User: Which surface of this PIN domain nuclease from Treponema does the nanobody cover?

Target: MIFVLDASAAFEVAFNRPRADKYRTLLMEADKIIAPHFYINEVSNVLSKYVRGGYINEQNAQLTLALMLQYVDEYEDSGENAVESLHEAIHLNHPAYDMYYFTLARRNAATLLTEDTALAQLAKEQGVFLA

Starting nanobody: QVQLVETGGGLVQAGGSLRLSCAASGNIFGLFIMGWYRQAPGKQRELVAAISSIGKTVYADSVQGRFTISRDNAKNAVYLQMNSLTPEDTAVYFCNAALVGKGPGGEIYDYWGQGTQVTVSS

Folding the sequences together gives this model.
């Protein structure tokens, strides 16, 4: 089974949040885990906020980043689905950056892993697989 | 309280292999990031390898392709297989268990073993 991993679901696992066990099981059993390159930007941004806020130190953030980047087996070029993602963002009235995850999942018949309830509801309505 | 006990260190000739083991006590071992660090005399302690709760790994550049970290959650153990050893690998090796908490940044729990000496002779 192929999964598209959203940063929010990845943080559930990395920070042992309430739904972490669900995602751990799915990710450990996965045939392939993919994400757009934007995942890297999101993870880096969140970790930087945690360090600046005093919640983790820089060394732990660097290790956590390195491990979270290894959650993903293959990063997909956002240029390849940019036109489709813009179209869906306009048509579905949703932020374009989420549509990169959405369209990547649809293109690969993959299951989307996300903690974003709005994105999850949209995926359900449009027939994109959810976990 | 998590206690970590390393075993498997010793003296080995260059080109040889060793397998380090780290046994952990505690109920939530599977949630920890497990790691191996090393410290040579006069040097700062450095990361050698780490393994996440879902089994993904990272390695220091100097050991990539020669060392393999693994974990056995049923036995509460983590291992480091060290192949093609060189004198530069000589150090005290420490097992580490880290658990990031559940808040926005989380609390970090770090546990360390006492270390095991690895000496690689030329």
């Amino acid at each position: 089974m192929i999964f598209v991993l959203d940063a929010s679901a990845a943080f559930e696992v990395a920070f042992n949040r309430p739904r972490a066990d669900k995602y751990r099981t799915l990710l450990m059993e996965a045939d392939k885990i993919i994400a757009p390159h934007f995942y890297i930007n999101e993870v880096s941004n969140v970790l930087s906020k945690y360090v600046r806020g005093g919640y983790i130190n820089e060394q732990n953030a660097q290790l956590t980043l390195a491990l979270m980047l290894q959650y993903v087996d293959e990063y997909e070029d956002s240029g390849e689905n940019a036109v489709e993602s813009l179209h869906e963002a306009i048509h579905l009235n949703h932020p374009a950056y989420d549509m990169y995850y959405f369209t990547l999942a649809r293109r690969n018949a993959a299951t989307l892993l996300t903690e974003d309830t709005a994105l999850a509801q949209l995926a359900k309505e449009q027939g994109v697989f959810l976990a | 309280q998590v206690q970590l006990v390393e075993t498997g260190g010793g003296l080995v000739q260059a080109g040889g292999s060793l397998r380090l083991s780290c046994a952990a006590s505690g109920n939530i071992f599977g949630l920890f990031i497990m790691g191996w660090y090393r410290q040579a005399p006069g040097k700062q302690r450095e990361l050698v390898a780490a393994i996440s709760s879902i089994g993904k790994t990272v390695y220091a550049d100097s050991v990539q392709g020669r060392f393999t970290i693994s974990r056995d959650n049923a036995k509460n153990a983590v291992y480091l297989q060290m192949n093609s050893l060189t004198p530069e690998d000589t150090a005290v090796y420490f097992c580490n268990a880290a658990l990031v908490g559940k808040g926005p940044g989380g609390e970090i729990y770090d546990y360390w073993g006492q270390g095991t000496q690895v000496t690689v002779s030329s």

Expert: It covers a largely helical face. The nanobody's CDR2 lies across the target's Arg24, Leu27, Met28, Ala66, Leu67, Gln70, Tyr71 and Asp73. CDR1 meets Asn16 and Leu67, while CDR3 reaches Phe15, Asn16, Ile56 and Asn60. Numbering runs sequentially along each chain, without an antibody scheme. All structures and binding effects here are computed, not measured.

User: Taking that nanobody as the template, the best design so far, what does Ile54Thr+Ile108Leu do?

Expert: It is expected to reduce affinity sharply. In the template, Ile54 nestles among the target's Arg24, Leu27, Met28 and Tyr71, and Ile108 touches its Ile56 and Asn60. The variant has no reliable placement, and this round cannot separate the two changes.

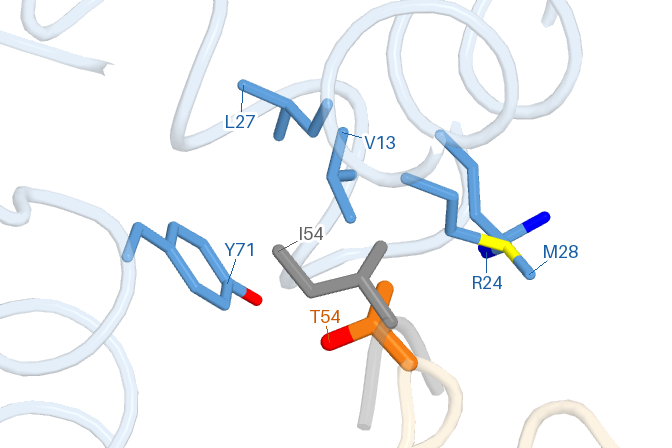
Ile54Thr near target Arg24, Leu27, Met28 and Tyr71, with the old side chain gray, the new one orange and target residues blue. Each close-up shows one of several predicted models, with close polar atoms joined by dashes; the text follows the consensus of the predictions, so the two can differ.

User: What about Ser52Ile?

Expert: Predicted binding is much weaker. Ser52 sits against the target's Leu67, and with isoleucine no convincing complex emerges. A branched side chain probably needs more room than there is.

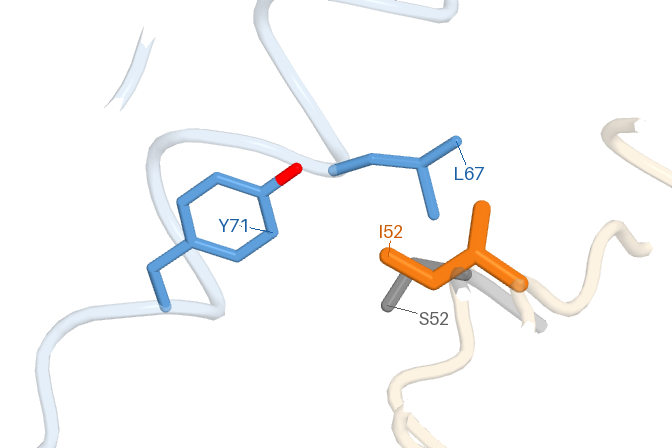
Ser52Ile beside target Leu67 and Tyr71.

User: And Ile33Thr, in CDR1?

Expert: This is predicted to be harmful. Both side chains rest on the target's Leu67, so the contacts alone don't explain it. Smaller, more polar threonine may cover that leucine less well.

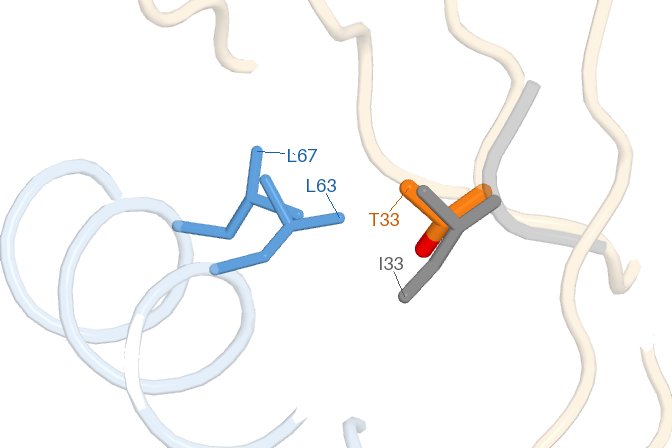
Ile33Thr with target Leu63 and Leu67.

User: How does Ile54Gly+Lys102Ser fare?

Expert: The pair is expected to reduce affinity greatly, and its position on the target is uncertain. Glycine removes the side chain filling the patch around the target's Leu27 and Met28, while serine shortens one that lay against its Asn16. Either could contribute.

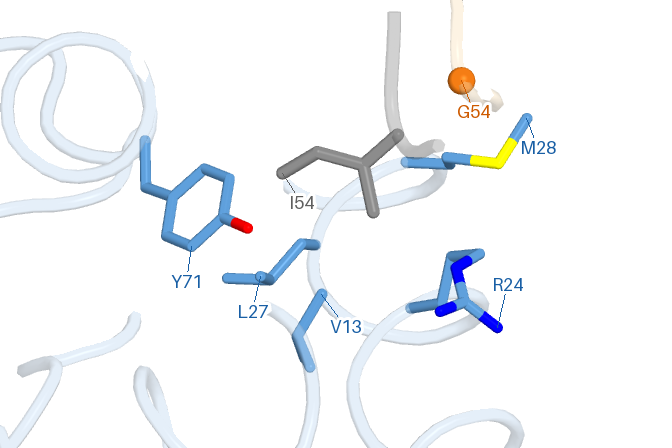
Ile54Gly near target Arg24, Leu27, Met28 and Tyr71.

User: What happens with Lys56Gln+Gly101His?

Expert: Predicted binding is far weaker, with no dependable pose. The nanobody's Lys56 lies along the target's Gln70 and Tyr71 and forms a salt bridge with Asp73, which neutral glutamine cannot do. Histidine also adds bulk where Gly101 only grazed target Phe15, so the cause is unresolved.

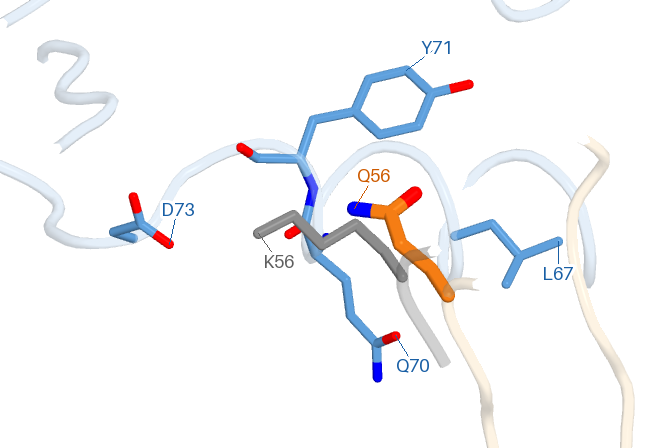
Lys56Gln with target Gln70, Tyr71 and Asp73.

User: What does Val100Met do?

Expert: It is expected to enhance affinity. Valine touches the target's Phe15; methionine keeps that contact and also reaches its Asn60, which may explain the gain. This variant becomes the template.

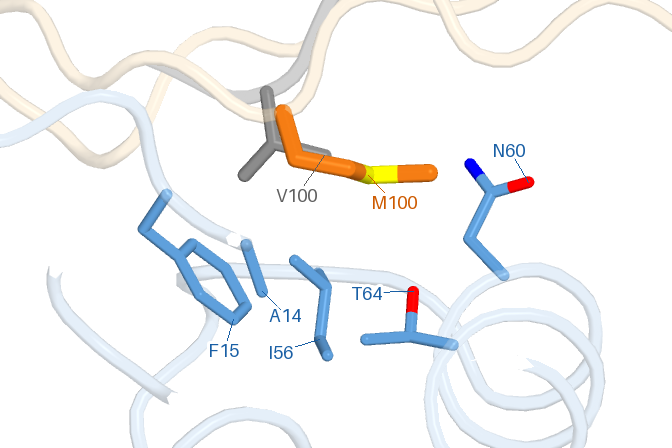
Val100Met near target Phe15 and Asn60.

User: On that template, how does Ser53Ile fare?

Expert: It is predicted to be very harmful. Isoleucine still leans on the target's Arg24 but lacks a hydroxyl, and serine's hydrogen bond to that arginine disappears, a likely cause. The nanobody's Met100 also loses touch with Asn60.

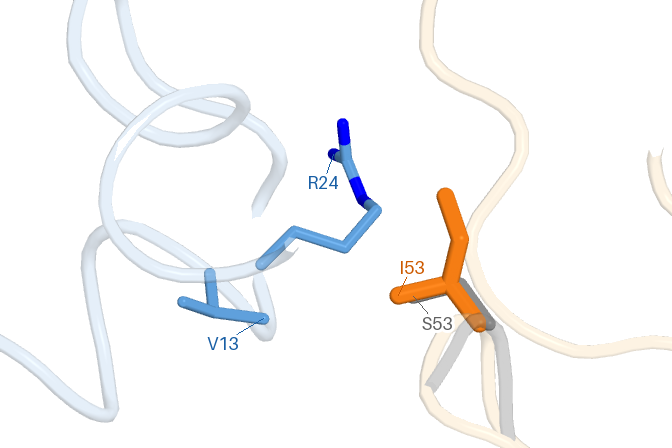
Ser53Ile beside target Val13 and Arg24.

User: And Met100Ala+Ile108Leu?

Expert: Together they are predicted to be harmless, with no real gain, so the template stays. Ala100 still touches the target's Phe15 and now meets Asn60 through a backbone hydrogen bond, while Leu108 lets go of target Ile56. The nanobody's Leu31 gains contact with Asn16, and its Ser52 leaves Leu67. These shifts may offset one another.

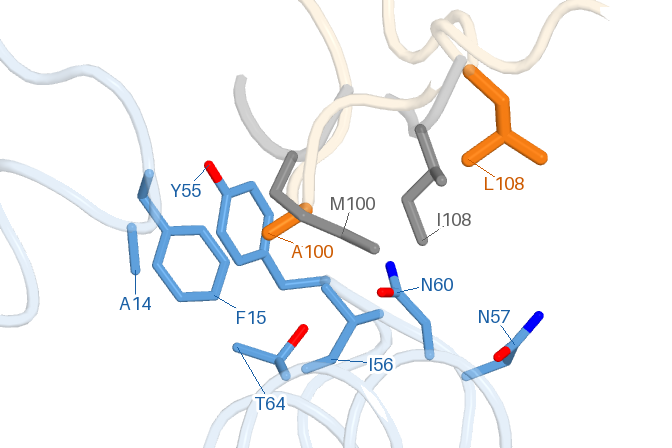
Met100Ala+Ile108Leu with target Phe15, Ile56 and Asn60.

User: What comes of Ile33Trp+Val58Phe?

Expert: Predicted binding is much weaker, and the complex cannot be modelled with confidence. Both original residues touch the target's Leu67, and Val58 also meets its Ala66. Two aromatic side chains may overcrowd this spot, though neither is tested alone.

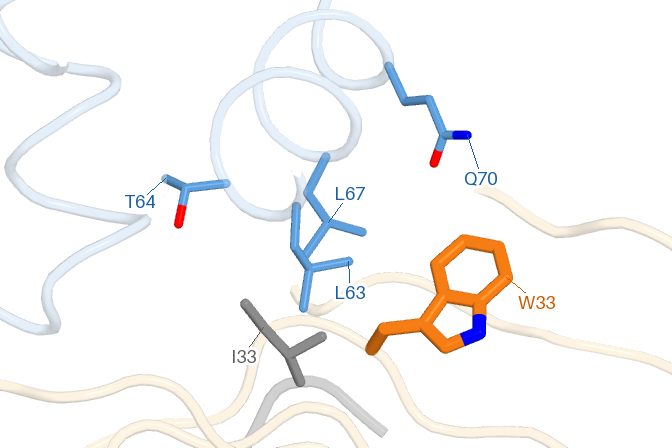
Ile33Trp near target Leu63, Thr64, Leu67 and Gln70.

User: What about Gly101Val?

Expert: It is expected to reduce affinity. Like glycine, valine only brushes the target's Phe15 and Asn16, and the nanobody's Leu31 even gains contact with Asn16. The contacts offer no explanation; perhaps the loop needs glycine's flexibility.

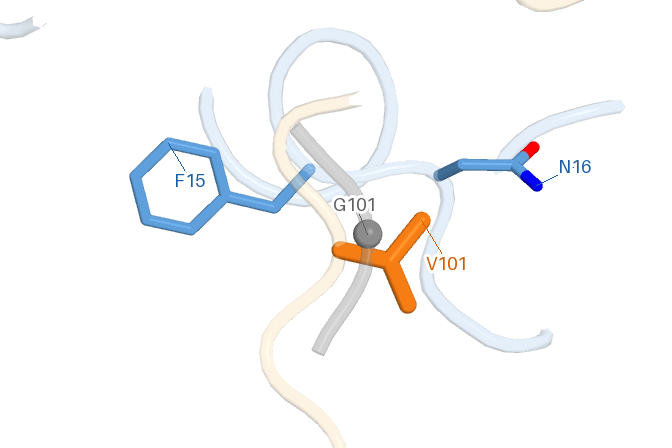
Gly101Val beside target Phe15 and Asn16.

User: How about Lys56Asn+Gly101Tyr?

Expert: The combination is predicted to be strongly harmful. Asn56 stays against the target's Gln70 and Tyr71 and hydrogen-bonds to the Gln70 backbone, but the salt bridge to Asp73 is gone. Tyr101 settles on target Phe15, and the nanobody's Ala50 on Leu63. The new contacts apparently cannot offset losing the charge, the glycine or both.

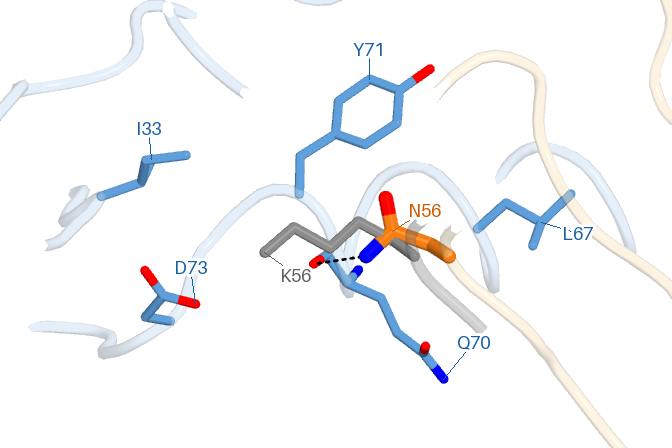
Lys56Asn with target Gln70, Tyr71 and Asp73.

User: What does Ser52Ile+Gly106Asn give?

Expert: Far weaker predicted binding, with no trustworthy pose. Ser52Ile, next to the target's Leu67, did the same alone on the earlier template. That leaves little to learn about Gly106, which only skims target Tyr55.

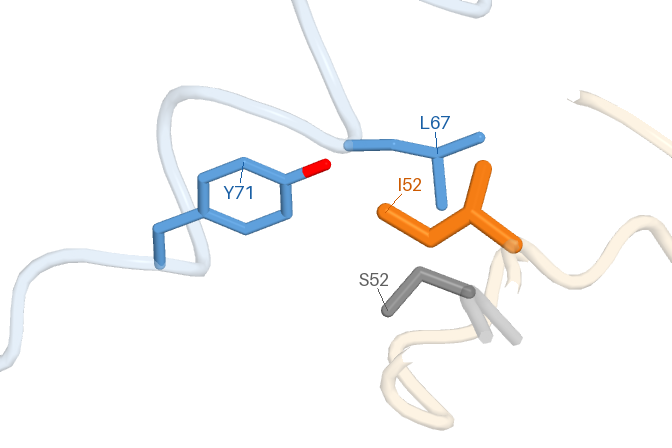
Ser52Ile next to target Leu67 and Tyr71.

User: And Ser53Tyr?

Expert: It is expected to reduce affinity steeply, and the nanobody finds no clear placement. Tyrosine has a hydroxyl, but on a long, rigid ring that probably cannot reproduce serine's close hydrogen bond to the target's Arg24.

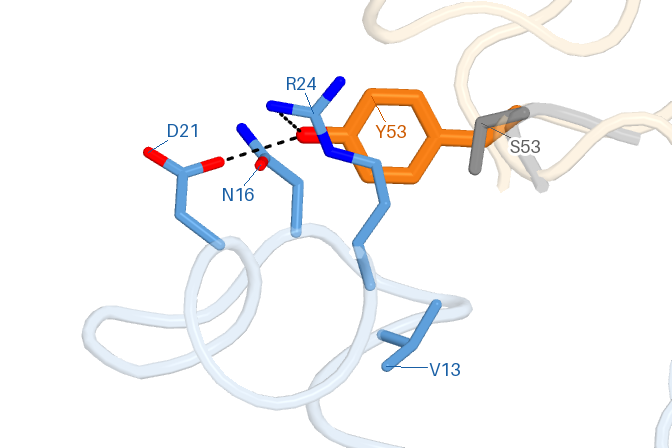
Ser53Tyr near target Val13, Asn16, Asp21 and Arg24.

User: What is the outcome of Leu31Ile+Ser52Tyr?

Expert: Predicted binding is again much weaker, and the pose unreliable. In the template, Leu31 is only loosely near the target's Asn16 and Arg24, whereas Ser52 sits against Leu67. Crowding at 52 would fit the isoleucine result, but this pair does not isolate it.

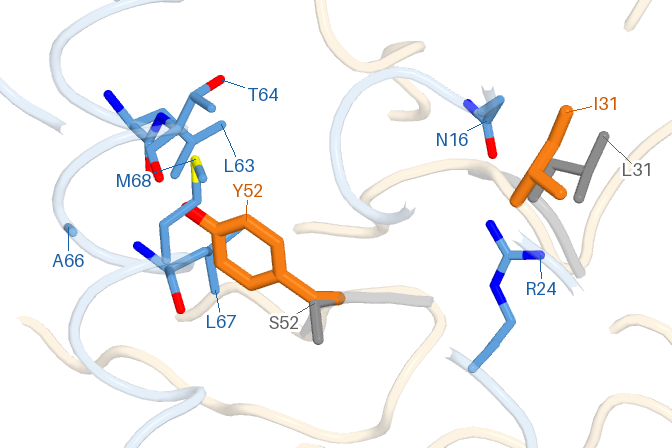
Leu31Ile+Ser52Tyr laid onto the earlier design's pose, with target Asn16, Arg24 and Leu67.

User: How does Ile51Leu do?

Expert: It is predicted to be very harmful. Ile51 hardly reaches the target's Leu67, and leucine makes no lasting contact. The nanobody's Gly30 gains a backbone hydrogen bond to Arg24, but its Ile54 slips off Met28. The effect may be indirect, with position 51 supporting the shape of CDR2.

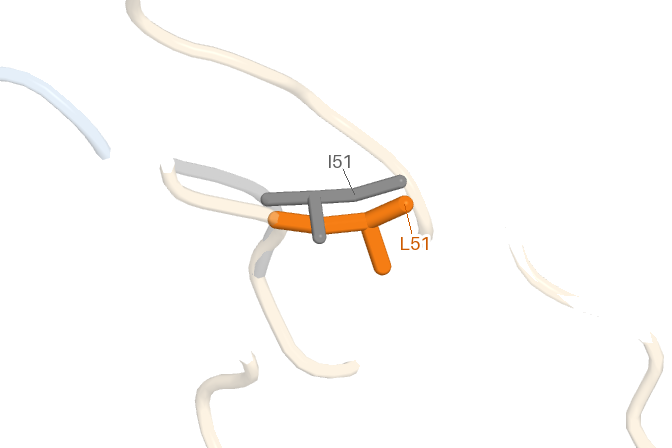
Ile51Leu, with no target residue close enough to be drawn.

User: What does Ile54Thr do by itself?

Expert: It is expected to reduce affinity greatly. Threonine keeps the target's Arg24 and Met28 but loses Leu27 and Tyr71, while the nanobody's Leu99 picks up Asn16. The patch seems to need a larger nonpolar side chain, and this change could account for the first round's result.

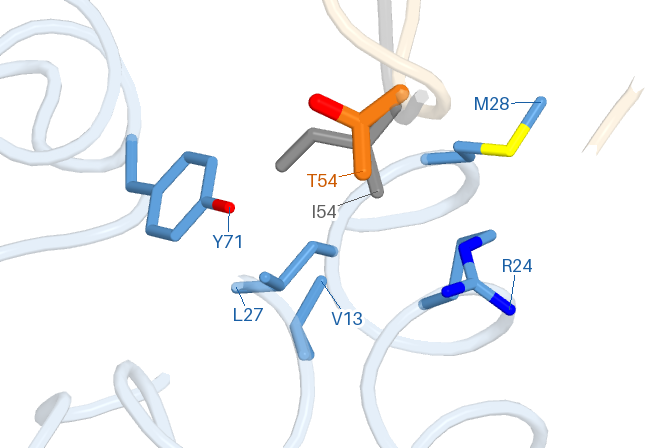
Ile54Thr among target Arg24, Leu27, Met28 and Tyr71.

User: What about Ala98Leu+Gly105Arg?

Expert: Predicted binding is stronger, and this becomes the template. Neither original residue had a steady target contact. Leu98 now rests on the target's Asn60, which Met100 gives up, and Arg105 lightly touches its Tyr55. The leucine contact is a plausible reason, but neither change is tested separately.

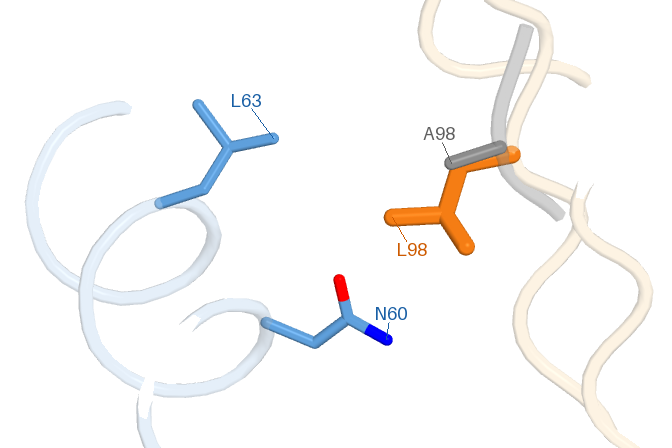
Ala98Leu near target Asn60 and Leu63.

User: And Ile108Tyr on that template?

Expert: It is predicted to be strongly harmful. Tyrosine keeps contact with the target's Ile56 and adds packing and a hydrogen bond at Asn60. The nanobody's Phe32 and Ala50 also reach target Ala14 and Leu63, respectively, but Met100 loses a backbone hydrogen bond to Asn16. The ring may displace CDR3, though the contacts don't clearly explain so large a drop.

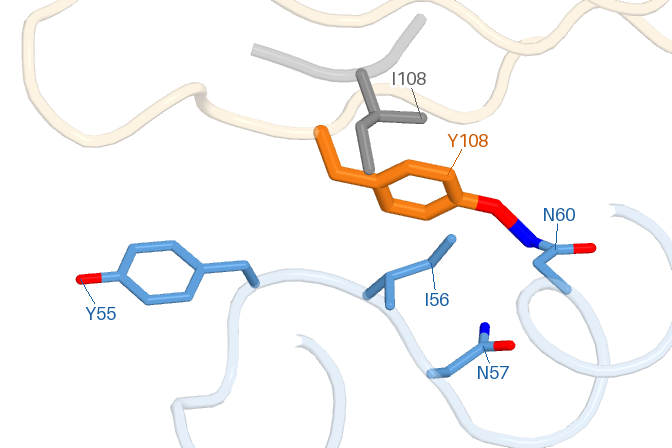
Ile108Tyr with target Tyr55, Ile56, Asn57 and Asn60.

User: Which design is best overall?

Expert: The one carrying Ala98Leu+Val100Met+Gly105Arg. Its predicted binding is much stronger than the starting nanobody's, and its interface is modelled with confidence.

Final nanobody: QVQLVETGGGLVQAGGSLRLSCAASGNIFGLFIMGWYRQAPGKQRELVAAISSIGKTVYADSVQGRFTISRDNAKNAVYLQMNSLTPEDTAVYFCNALLMGKGPRGEIYDYWGQGTQVTVSS

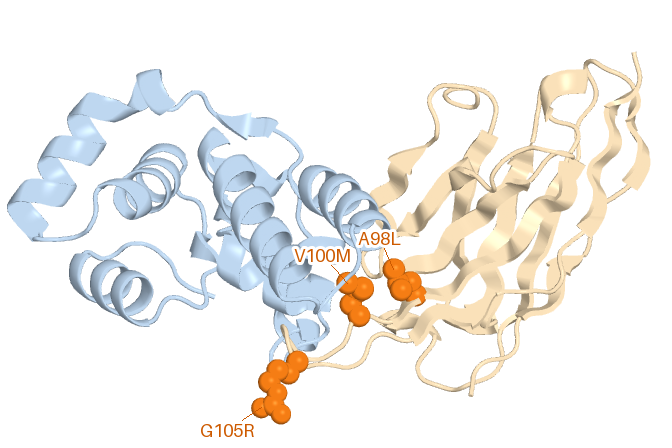
The whole final complex, with the target pale blue, the nanobody pale orange and side chains that differ from the start as orange spheres.

User: So what does this target want from a binder?

Expert: The predictions favor keeping CDR2 intact: a small Ser52 against the target's Leu67, Ser53 hydrogen-bonded to Arg24, and a nonpolar Ile54 among Arg24, Leu27, Met28 and Tyr71, with Ile51 probably supporting the loop. The nanobody's Ile33 and Val58 add aliphatic cover for Leu67. Its positively charged Lys56, opposite Asp73, looks worth keeping, although it is only ever changed together with Gly101.

The predicted gains lie in CDR3, with Met100 on the target's Phe15 and Leu98 on its Asn60, the latter introduced alongside Arg105. The nanobody's Pro104 rests on target Tyr50 and Tyr55, and its Ile108 on target Ile56. The predictions argue against bulk at nanobody positions 52 and 53, threonine at 33 or 54, leucine at 51, replacing Gly101, and tyrosine at 108, even where a change adds contacts.